# A nanobody against a Rhizobium BON domain

Our target was a BON domain-containing protein from Rhizobium. The site lay across a face of beta strands and the loops beside them, a surface mixing hydrophobic, polar and charged side chains.

Here is the target sequence: MVFKERTFFGTDPGDVAADQPADLEARVADTLAAMRDIEASDVSVVSRGNTIVLSGFIGSPDEADRAVEAAKSVEGVNEVVNQLTIPEMRN

And here is the starting nanobody: DVQLVESGGGLVQPGGSLRLSCAYSGSISSFVFQDWYRQAPGKERELVAGILNNPNTPADSTNYADSVKGRFTISRDSAKNTVYLQMNSLKPEDTAVYYCNANDFPGGEEYDYWGQGTQVTVSS

The two are predicted to dock like this:
Amino acid sequence: MVFKERTFFGTDPGDVAADQPADLEARVADTLAAMRDIEASDVSVVSRGNTIVLSGFIGSPDEADRAVEAAKSVEGVNEVVNQLTIPEMRN
Amino acid sequence: DVQLVESGGGLVQPGGSLRLSCAYSGSISSFVFQDWYRQAPGKERELVAGILNNPNTPADSTNYADSVKGRFTISRDSAKNTVYLQMNSLKPEDTAVYYCNANDFPGGEEYDYWGQGTQVTVSS
């Protein structure tokens, strides 16, 4: 990698319209953190435009499905890409 | 380790065309985002065009900045491990260094790759 750059669409910390990617990322993260039926502490939320990528670790496929659906429900999200890993799945 | 190399930049008259290439050192098919950005002197880098590869959907999607929509086309050739940006009807305001970018999430961790850039100059 020749150089690294962060995506910067605004970083207004408060009362921000949903047209800012950093604001969208935070709102999705807050939504996941508030859910009682998933453990989101190891989930990362990355946005590019109106697309959300969920990455990191989650406890089960059912939890991953719930996280994806919750992210899709956030205003301003057009598409969610599931990149979550489920450690130590047993068949 | 993936390296991205841009080529195809140059000097062109207004109304002209150029095709930029972004060659990948490895397989191109695993990346979630494959984008072109540009940066003019004294300005912030801006997204120009992008390909989204969502493994949960049957087809990739593309998006464009409003300022280039209808004039620029992004495409990908997996056999050549290359992403292209076809730029038509070029204007002086398209003058910038153009960078290709790729983003992947192996093992749940984000990896962000950038080329070194190629200069495009549209002379008035």
């Amino acid at each position: 990698m020749v150089f690294k750059e962060r995506t910067f669409f605004g970083t207004d910390p408060g009362d921000v319209a949903a047209d800012q990617p950093a604001d969208l990322e935070a709102r999705v993260a807050d939504t996941l953190a508030a859910m009682r039926d998933i453990e989101a502490s190891d989930v990362s939320v990355v946005s590019r435009g109106n697309t959300i990528v969920l990455s990191g670790f989650i406890g089960s496929p059912d939890e991953a499905d719930r996280a994806v659906e919750a992210a899709k429900s956030v205003e301003g999200v057009n598409e969610v890409v599931n990149q979550l890993t489920i450690p130590e799945m047993r068949n | 380790d993936v390296q991205l190399v841009e080529s195809g930049g140059g000097l062109v008259q207004p109304g002209g065309s150029l095709r930029l290439s972004c060659a990948y050192s490895g397989s191109i098919s695993s990346f979630v985002f494959q984008d072109w950005y540009r940066q003019a002197p004294g300005k912030e880098r801006e997204l120009v065009a992008g390909i989204l590869n969502n493994p949960n959907t049957p087809a990739d999607s593309t998006n464009y900045a409003d300022s280039v929509k209808g004039r620029f086309t992004i495409s990908r050739d997996s056999a050549k491990n290359t992403v292209y940006l076809q730029m038509n009807s070029l204007k002086p305001e398209d003058t910038a260094v153009y960078y290709c970018n790729a983003n992947d999430f192996p093992g749940g961790e984000e990896y962000d790759y950038w080329g070194q850039g190629t200069q495009v100059t549209v002379s008035s």

Every structure and binding outcome you'll meet was computed, and none was checked by experiment. Numbering runs sequentially along each chain, without an antibody scheme.

At the start, the nanobody's CDR1 laid Val32 and Phe33 against the strands, while Asp35 paired with target Arg48. CDR2 met the region around target Glu79, and CDR3 reached across target Val46 and Ser55.

## The CDR2 and CDR3 contacts

Binding after Leu52→Ala and Glu110→Pro was predicted to be weaker than at the start. Leu52 in CDR2 had rested against target Thr51 and Glu79, and Glu110 in CDR3 against target Val46. The variant could not be placed reliably. Alanine may have left a gap, or proline may have strained its loop.

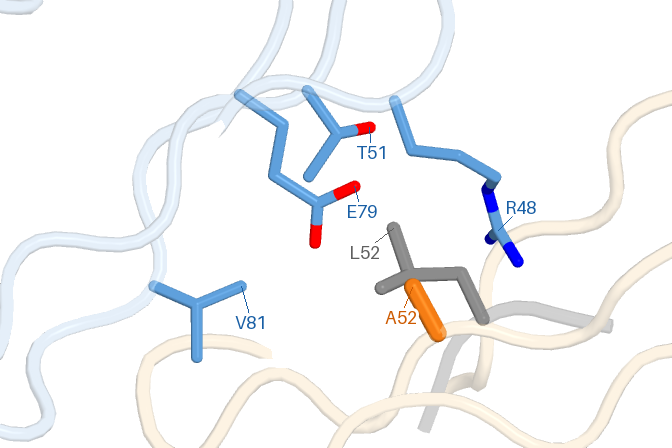
Leu52→Ala near target Arg48, Thr51, Glu79 and Val81, with the old side chain gray, the new one orange and target residues blue. In every panel, a dashed line is a polar contact in that particular model; the text follows the consensus of the predictions, so the two can differ.

The computed binding call for Asn53→His, Thr57→Lys and Pro106→Asp was a gain, and all three were carried forward. In CDR2, Thr57 had only grazed target Glu79, whereas lysine lay against it and formed a salt bridge. His53 picked up a faint contact with target Val81, and position 106 in CDR3 still had no lasting partner. The pose shifted, costing Gly108 its backbone hydrogen bond to target Gly56 and Glu110 its contact with target Val46. The new charge pair is a tempting explanation, but it was never tested alone.

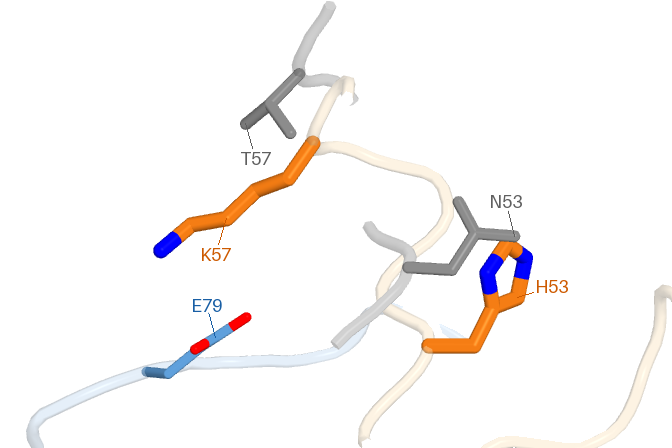
Thr57→Lys and Asn53→His, with target Glu79.

## The face of the strands

According to the prediction, the Phe105→Val variant bound far worse than the best design so far. This CDR3 ring had spanned target Val46, Val53, Ser55 and Gln83, and with valine no dependable pose emerged. Valine is hydrophobic too, but probably could not cover that patch as a broad, flat ring did.

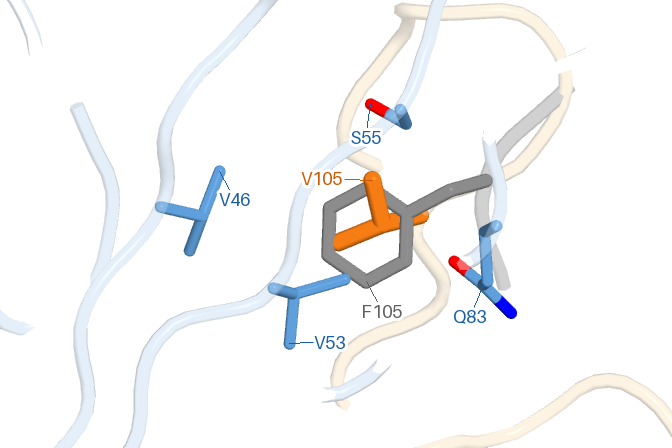
Phe105→Val, with target Val46, Val53, Ser55 and Gln83.

The sequence containing Val32→Lys and His53→Phe was predicted to bind much more loosely. Val32 had sat against target Val81 and Gln83, with His53 brushing the same valine. The new arrangement was uncertain. A charge may have been unwelcome on that partly hydrophobic spot, or phenylalanine may have disturbed CDR2.

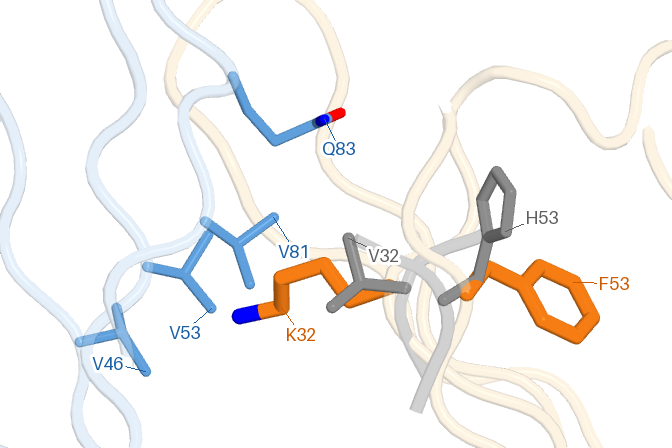
Val32→Lys and His53→Phe laid onto the earlier pose, with target Val46, Val53, Val81 and Gln83.

From what the model said, combining Phe33→Trp, Asp35→Glu and Leu52→Ile likely diminished binding greatly. Phe33 had contacted target Phe9, Arg48, Thr51 and Val53, Asp35 had paired with that arginine, and Leu52 had met target Phe9, Thr51 and Glu79. Each mutation kept its chemical class, yet no convincing pose remained, suggesting that size or shape mattered somewhere in this cluster.

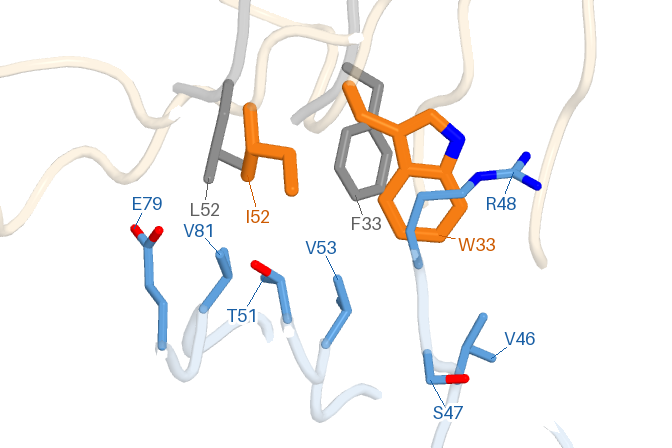
Phe33→Trp and Leu52→Ile, with target residues including Arg48, Thr51, Val53 and Glu79.

Carrying Ser30→Thr, Asn103→Thr and Phe105→Met, the modelled complex appeared far less stable than the best design so far. Ser30 in CDR1 had skimmed target Gln83, and Asn103 in CDR3 had hydrogen-bonded to target Arg48. The new contacts could not be assigned. Losing the Phe105 ring was a plausible cause, though either threonine could have contributed.

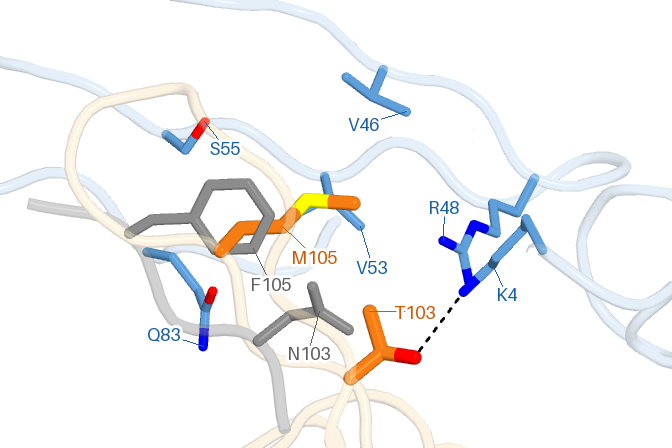
Phe105→Met and Asn103→Thr, with target residues including Val46, Arg48, Val53 and Gln83.

Binding after Leu52→Val and Phe105→Leu was expected to be much weaker. Both mutations shrank side chains that had lain against the target, one by its Thr51 and the other by its Val46 and Val53. The nanobody found no clear seat, so hydrophobic character alone seemed insufficient.

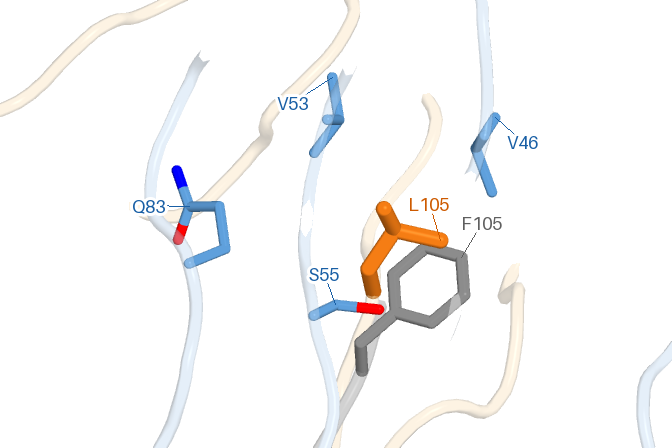
Phe105→Leu, with target Val46, Val53, Ser55 and Gln83.

## The loops beside the strands

The computed call for Gly107→Arg was a loss of binding. This CDR3 glycine had lightly touched target Gly56 and Phe57. Arginine settled against that phenylalanine, and framework Leu47 gained contact with target Phe9. Those added contacts don't explain the loss; perhaps the loop needed glycine's backbone freedom.

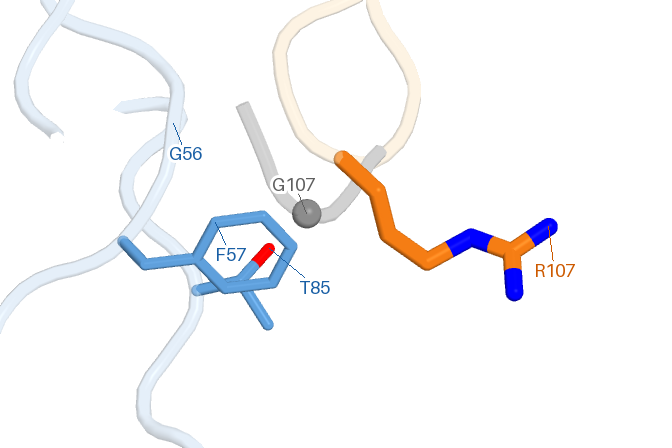
Gly107→Arg, with target Gly56, Phe57 and Thr85.

According to the prediction, the design with Asn56→Thr and Asp104→Ala bound better than the best design so far, and both mutations were kept. Position 56 in CDR2 gave up a faint contact with target Asn82, while position 104 in CDR3 had no steady partner before or after. Elsewhere, Asp35 switched its salt bridge from target Arg48 to target Arg6, which also gained hydrogen bonds with the nanobody's Tyr37 and Asn103. The benefit was probably indirect, and we can't assign it to either mutation.

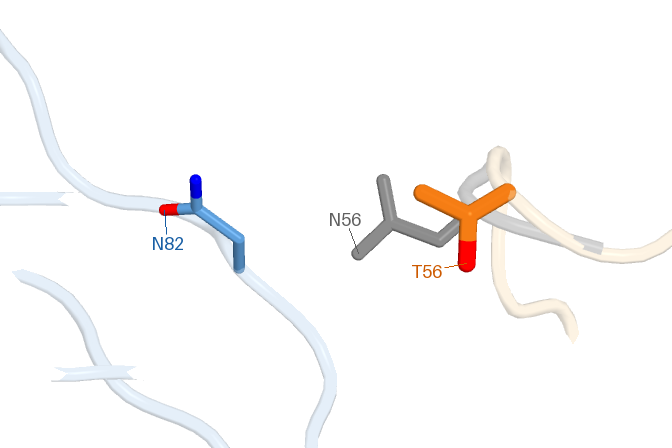
Asn56→Thr, with target Asn82.

## The strand face and its charged border

The sequence containing Phe33→Ile, Asp35→Thr and Asp112→Tyr bound far more loosely in the prediction. Phe33 had leaned on target Arg6, Arg48 and Val53. Asp35 had formed a salt bridge with target Arg6, and Asp112 in CDR3 another with target Lys4. No trustworthy pose remained, plausibly because a ring and two negative charges had suited this positive region.

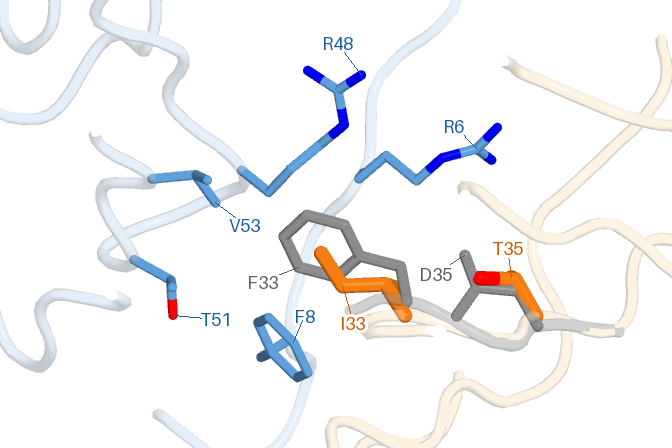
Phe33→Ile and Asp35→Thr laid onto the earlier pose, with target Arg6, Phe8, Arg48, Thr51 and Val53.

By the model's account, Phe105→Ile alone likely diminished binding sharply. The ring's contacts with target Val46, Val53, Ser55 and Gln83 gave way to a different pose, with isoleucine against target Ser44. As with valine, a branched side chain seemed a poor substitute for an aromatic face.

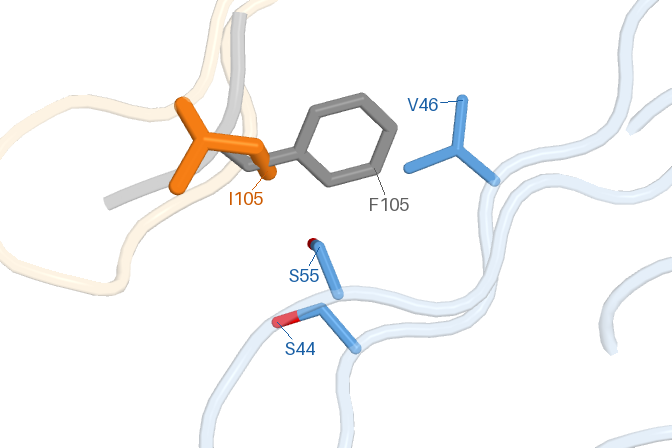
Phe105→Ile, with the old binder laid onto the new pose beside target Ser44, Val46 and Ser55.

Carrying Gly108→Gln, Glu110→Tyr and Asp112→Tyr, the predicted complex appeared much less stable than the best design so far. Salt bridges from Glu110 to target Arg48 and from Asp112 to target Lys4 disappeared, as did Gly108's light contacts around target Ser55. In a different pose, Tyr110 covered target Ser44, Val46 and Ser55, while Tyr112 lay against target Glu25 and Val46, hydrogen-bonding to that glutamate and the target's Ser47 backbone. Apparently these contacts could not repay the loss of charge, flexibility or the earlier fit.

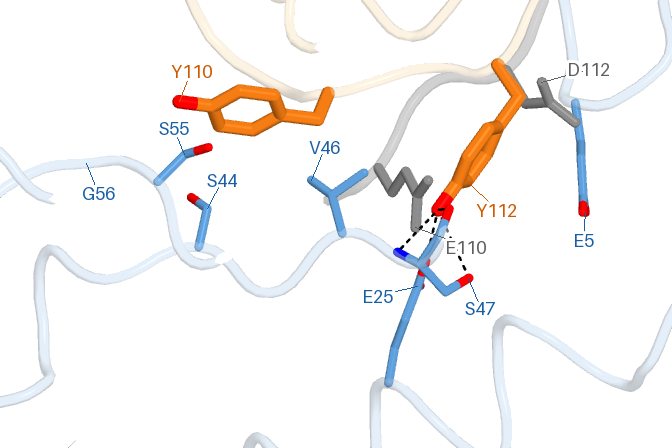
Asp112→Tyr and Glu110→Tyr, with the old binder laid onto the new pose near target Glu25, Ser44, Val46, Ser47 and Ser55.

## Around the rim of the site

Binding after the reversion His53→Asn was predicted to be far weaker. Histidine had only brushed target Val81, whereas Asn53 made a backbone hydrogen bond to target Gln83 in a different pose. This isolated histidine's value in the best design so far, although so slight a contact doesn't explain it. It may have helped shape CDR2.

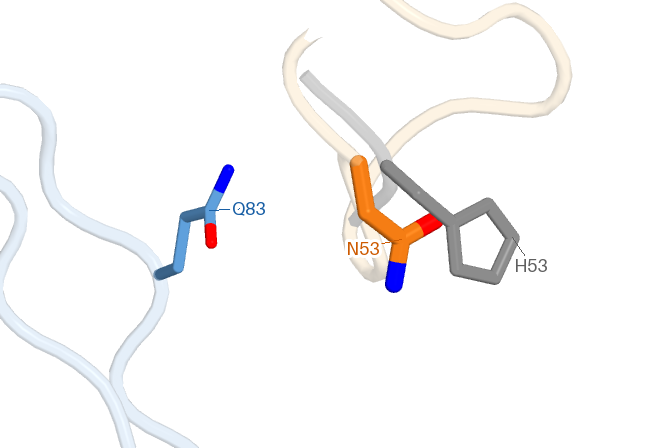
His53→Asn, with the old binder laid onto the new pose beside target Gln83.

The computed binding call for Phe105→Ile with Asp112→Asn was a large loss. This removed both the ring over the strands and the charge that had paired with target Lys4, leaving the pose unresolved. Since isoleucine had already been very costly alone, we learned little about Asp112.

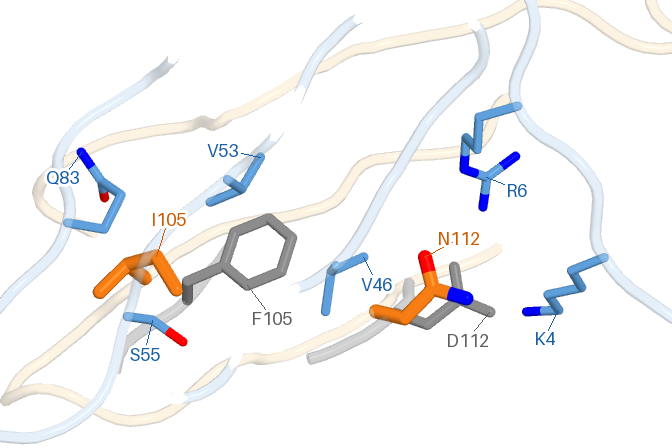
Phe105→Ile and Asp112→Asn laid onto the earlier pose, with target Lys4, Arg6, Val46, Val53, Ser55 and Gln83.

According to the prediction, the Gly107→Ser variant bound worse than the best design so far. Serine pressed against target Phe57, which glycine had only skimmed, and the pose shifted. Asp35 returned from target Arg6 to Arg48, Tyr37 lost its bond to target Arg6, and Asn63 left target Phe9. Both a small and a large side chain had now cost something here, suggesting that the loop preferred none.

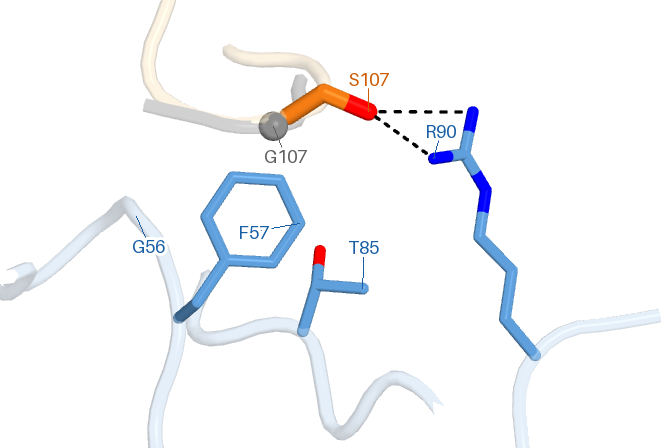
Gly107→Ser, with target Gly56, Phe57, Thr85 and Arg90.

The sequence containing Asn103→Gln was predicted to bind more tightly, and the mutation was kept. Asparagine had hydrogen-bonded to target Arg6. Glutamine preserved that bond and also lay against the arginine, probably thanks to its extra methylene. Meanwhile, target Arg48 traded its salt bridge with the nanobody's Glu110 for one with Asp35.

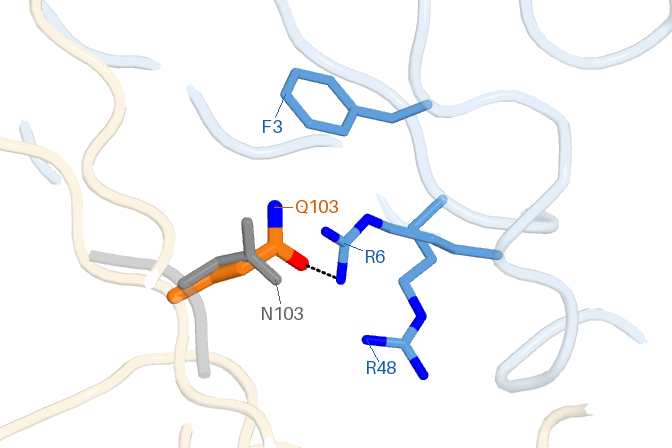
Asn103→Gln, with target Phe3, Arg6 and Arg48.

## The whole interface

That design was the best overall, with far better predicted binding than the start. It carried Asn53→His, Asn56→Thr, Thr57→Lys, Asn103→Gln, Asp104→Ala and Pro106→Asp, and its interface was modelled with confidence.

Here is its sequence: DVQLVESGGGLVQPGGSLRLSCAYSGSISSFVFQDWYRQAPGKERELVAGILHNPTKPADSTNYADSVKGRFTISRDSAKNTVYLQMNSLKPEDTAVYYCNAQAFDGGEEYDYWGQGTQVTVSS

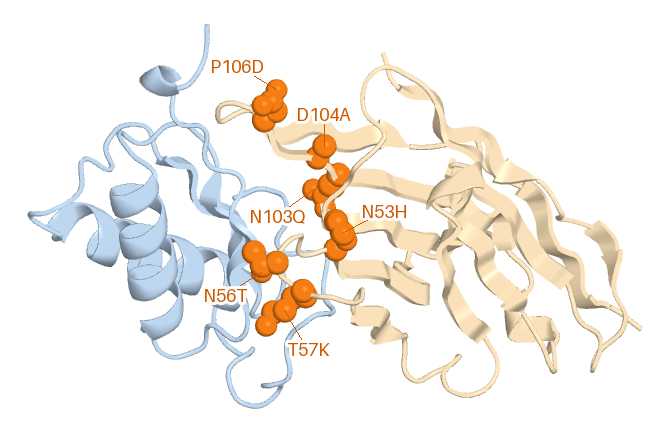
The final complex, with the target pale blue, the binder pale orange and side chains that differ from the start as orange spheres.

So what did this target want? On its strands, the predictions favored closely fitted hydrophobic side chains. The clearest case was Phe105, over target Val46, Val53 and Gln83. Val32, Phe33 and Leu52 extended that surface, though they were only ever changed alongside other residues. Framework Leu47 and Asn63 covered the target loop around Phe8.

Around that core, the predictions favored acids and amides facing the target's arginines: Asp35 for target Arg48, and Asn101, Gln103 and Asp112 for target Arg6. In CDR2, they favored histidine at 53, beside an Asn54 that hydrogen-bonded to target Glu79 and the backbone of target Val80.

They argued against replacing the ring at 105 with an aliphatic side chain, adding a side chain at Gly107, and, less specifically, combinations that reshaped the hydrophobic cluster or stripped away acidic residues. Extra contacts alone were no assurance of better predicted binding.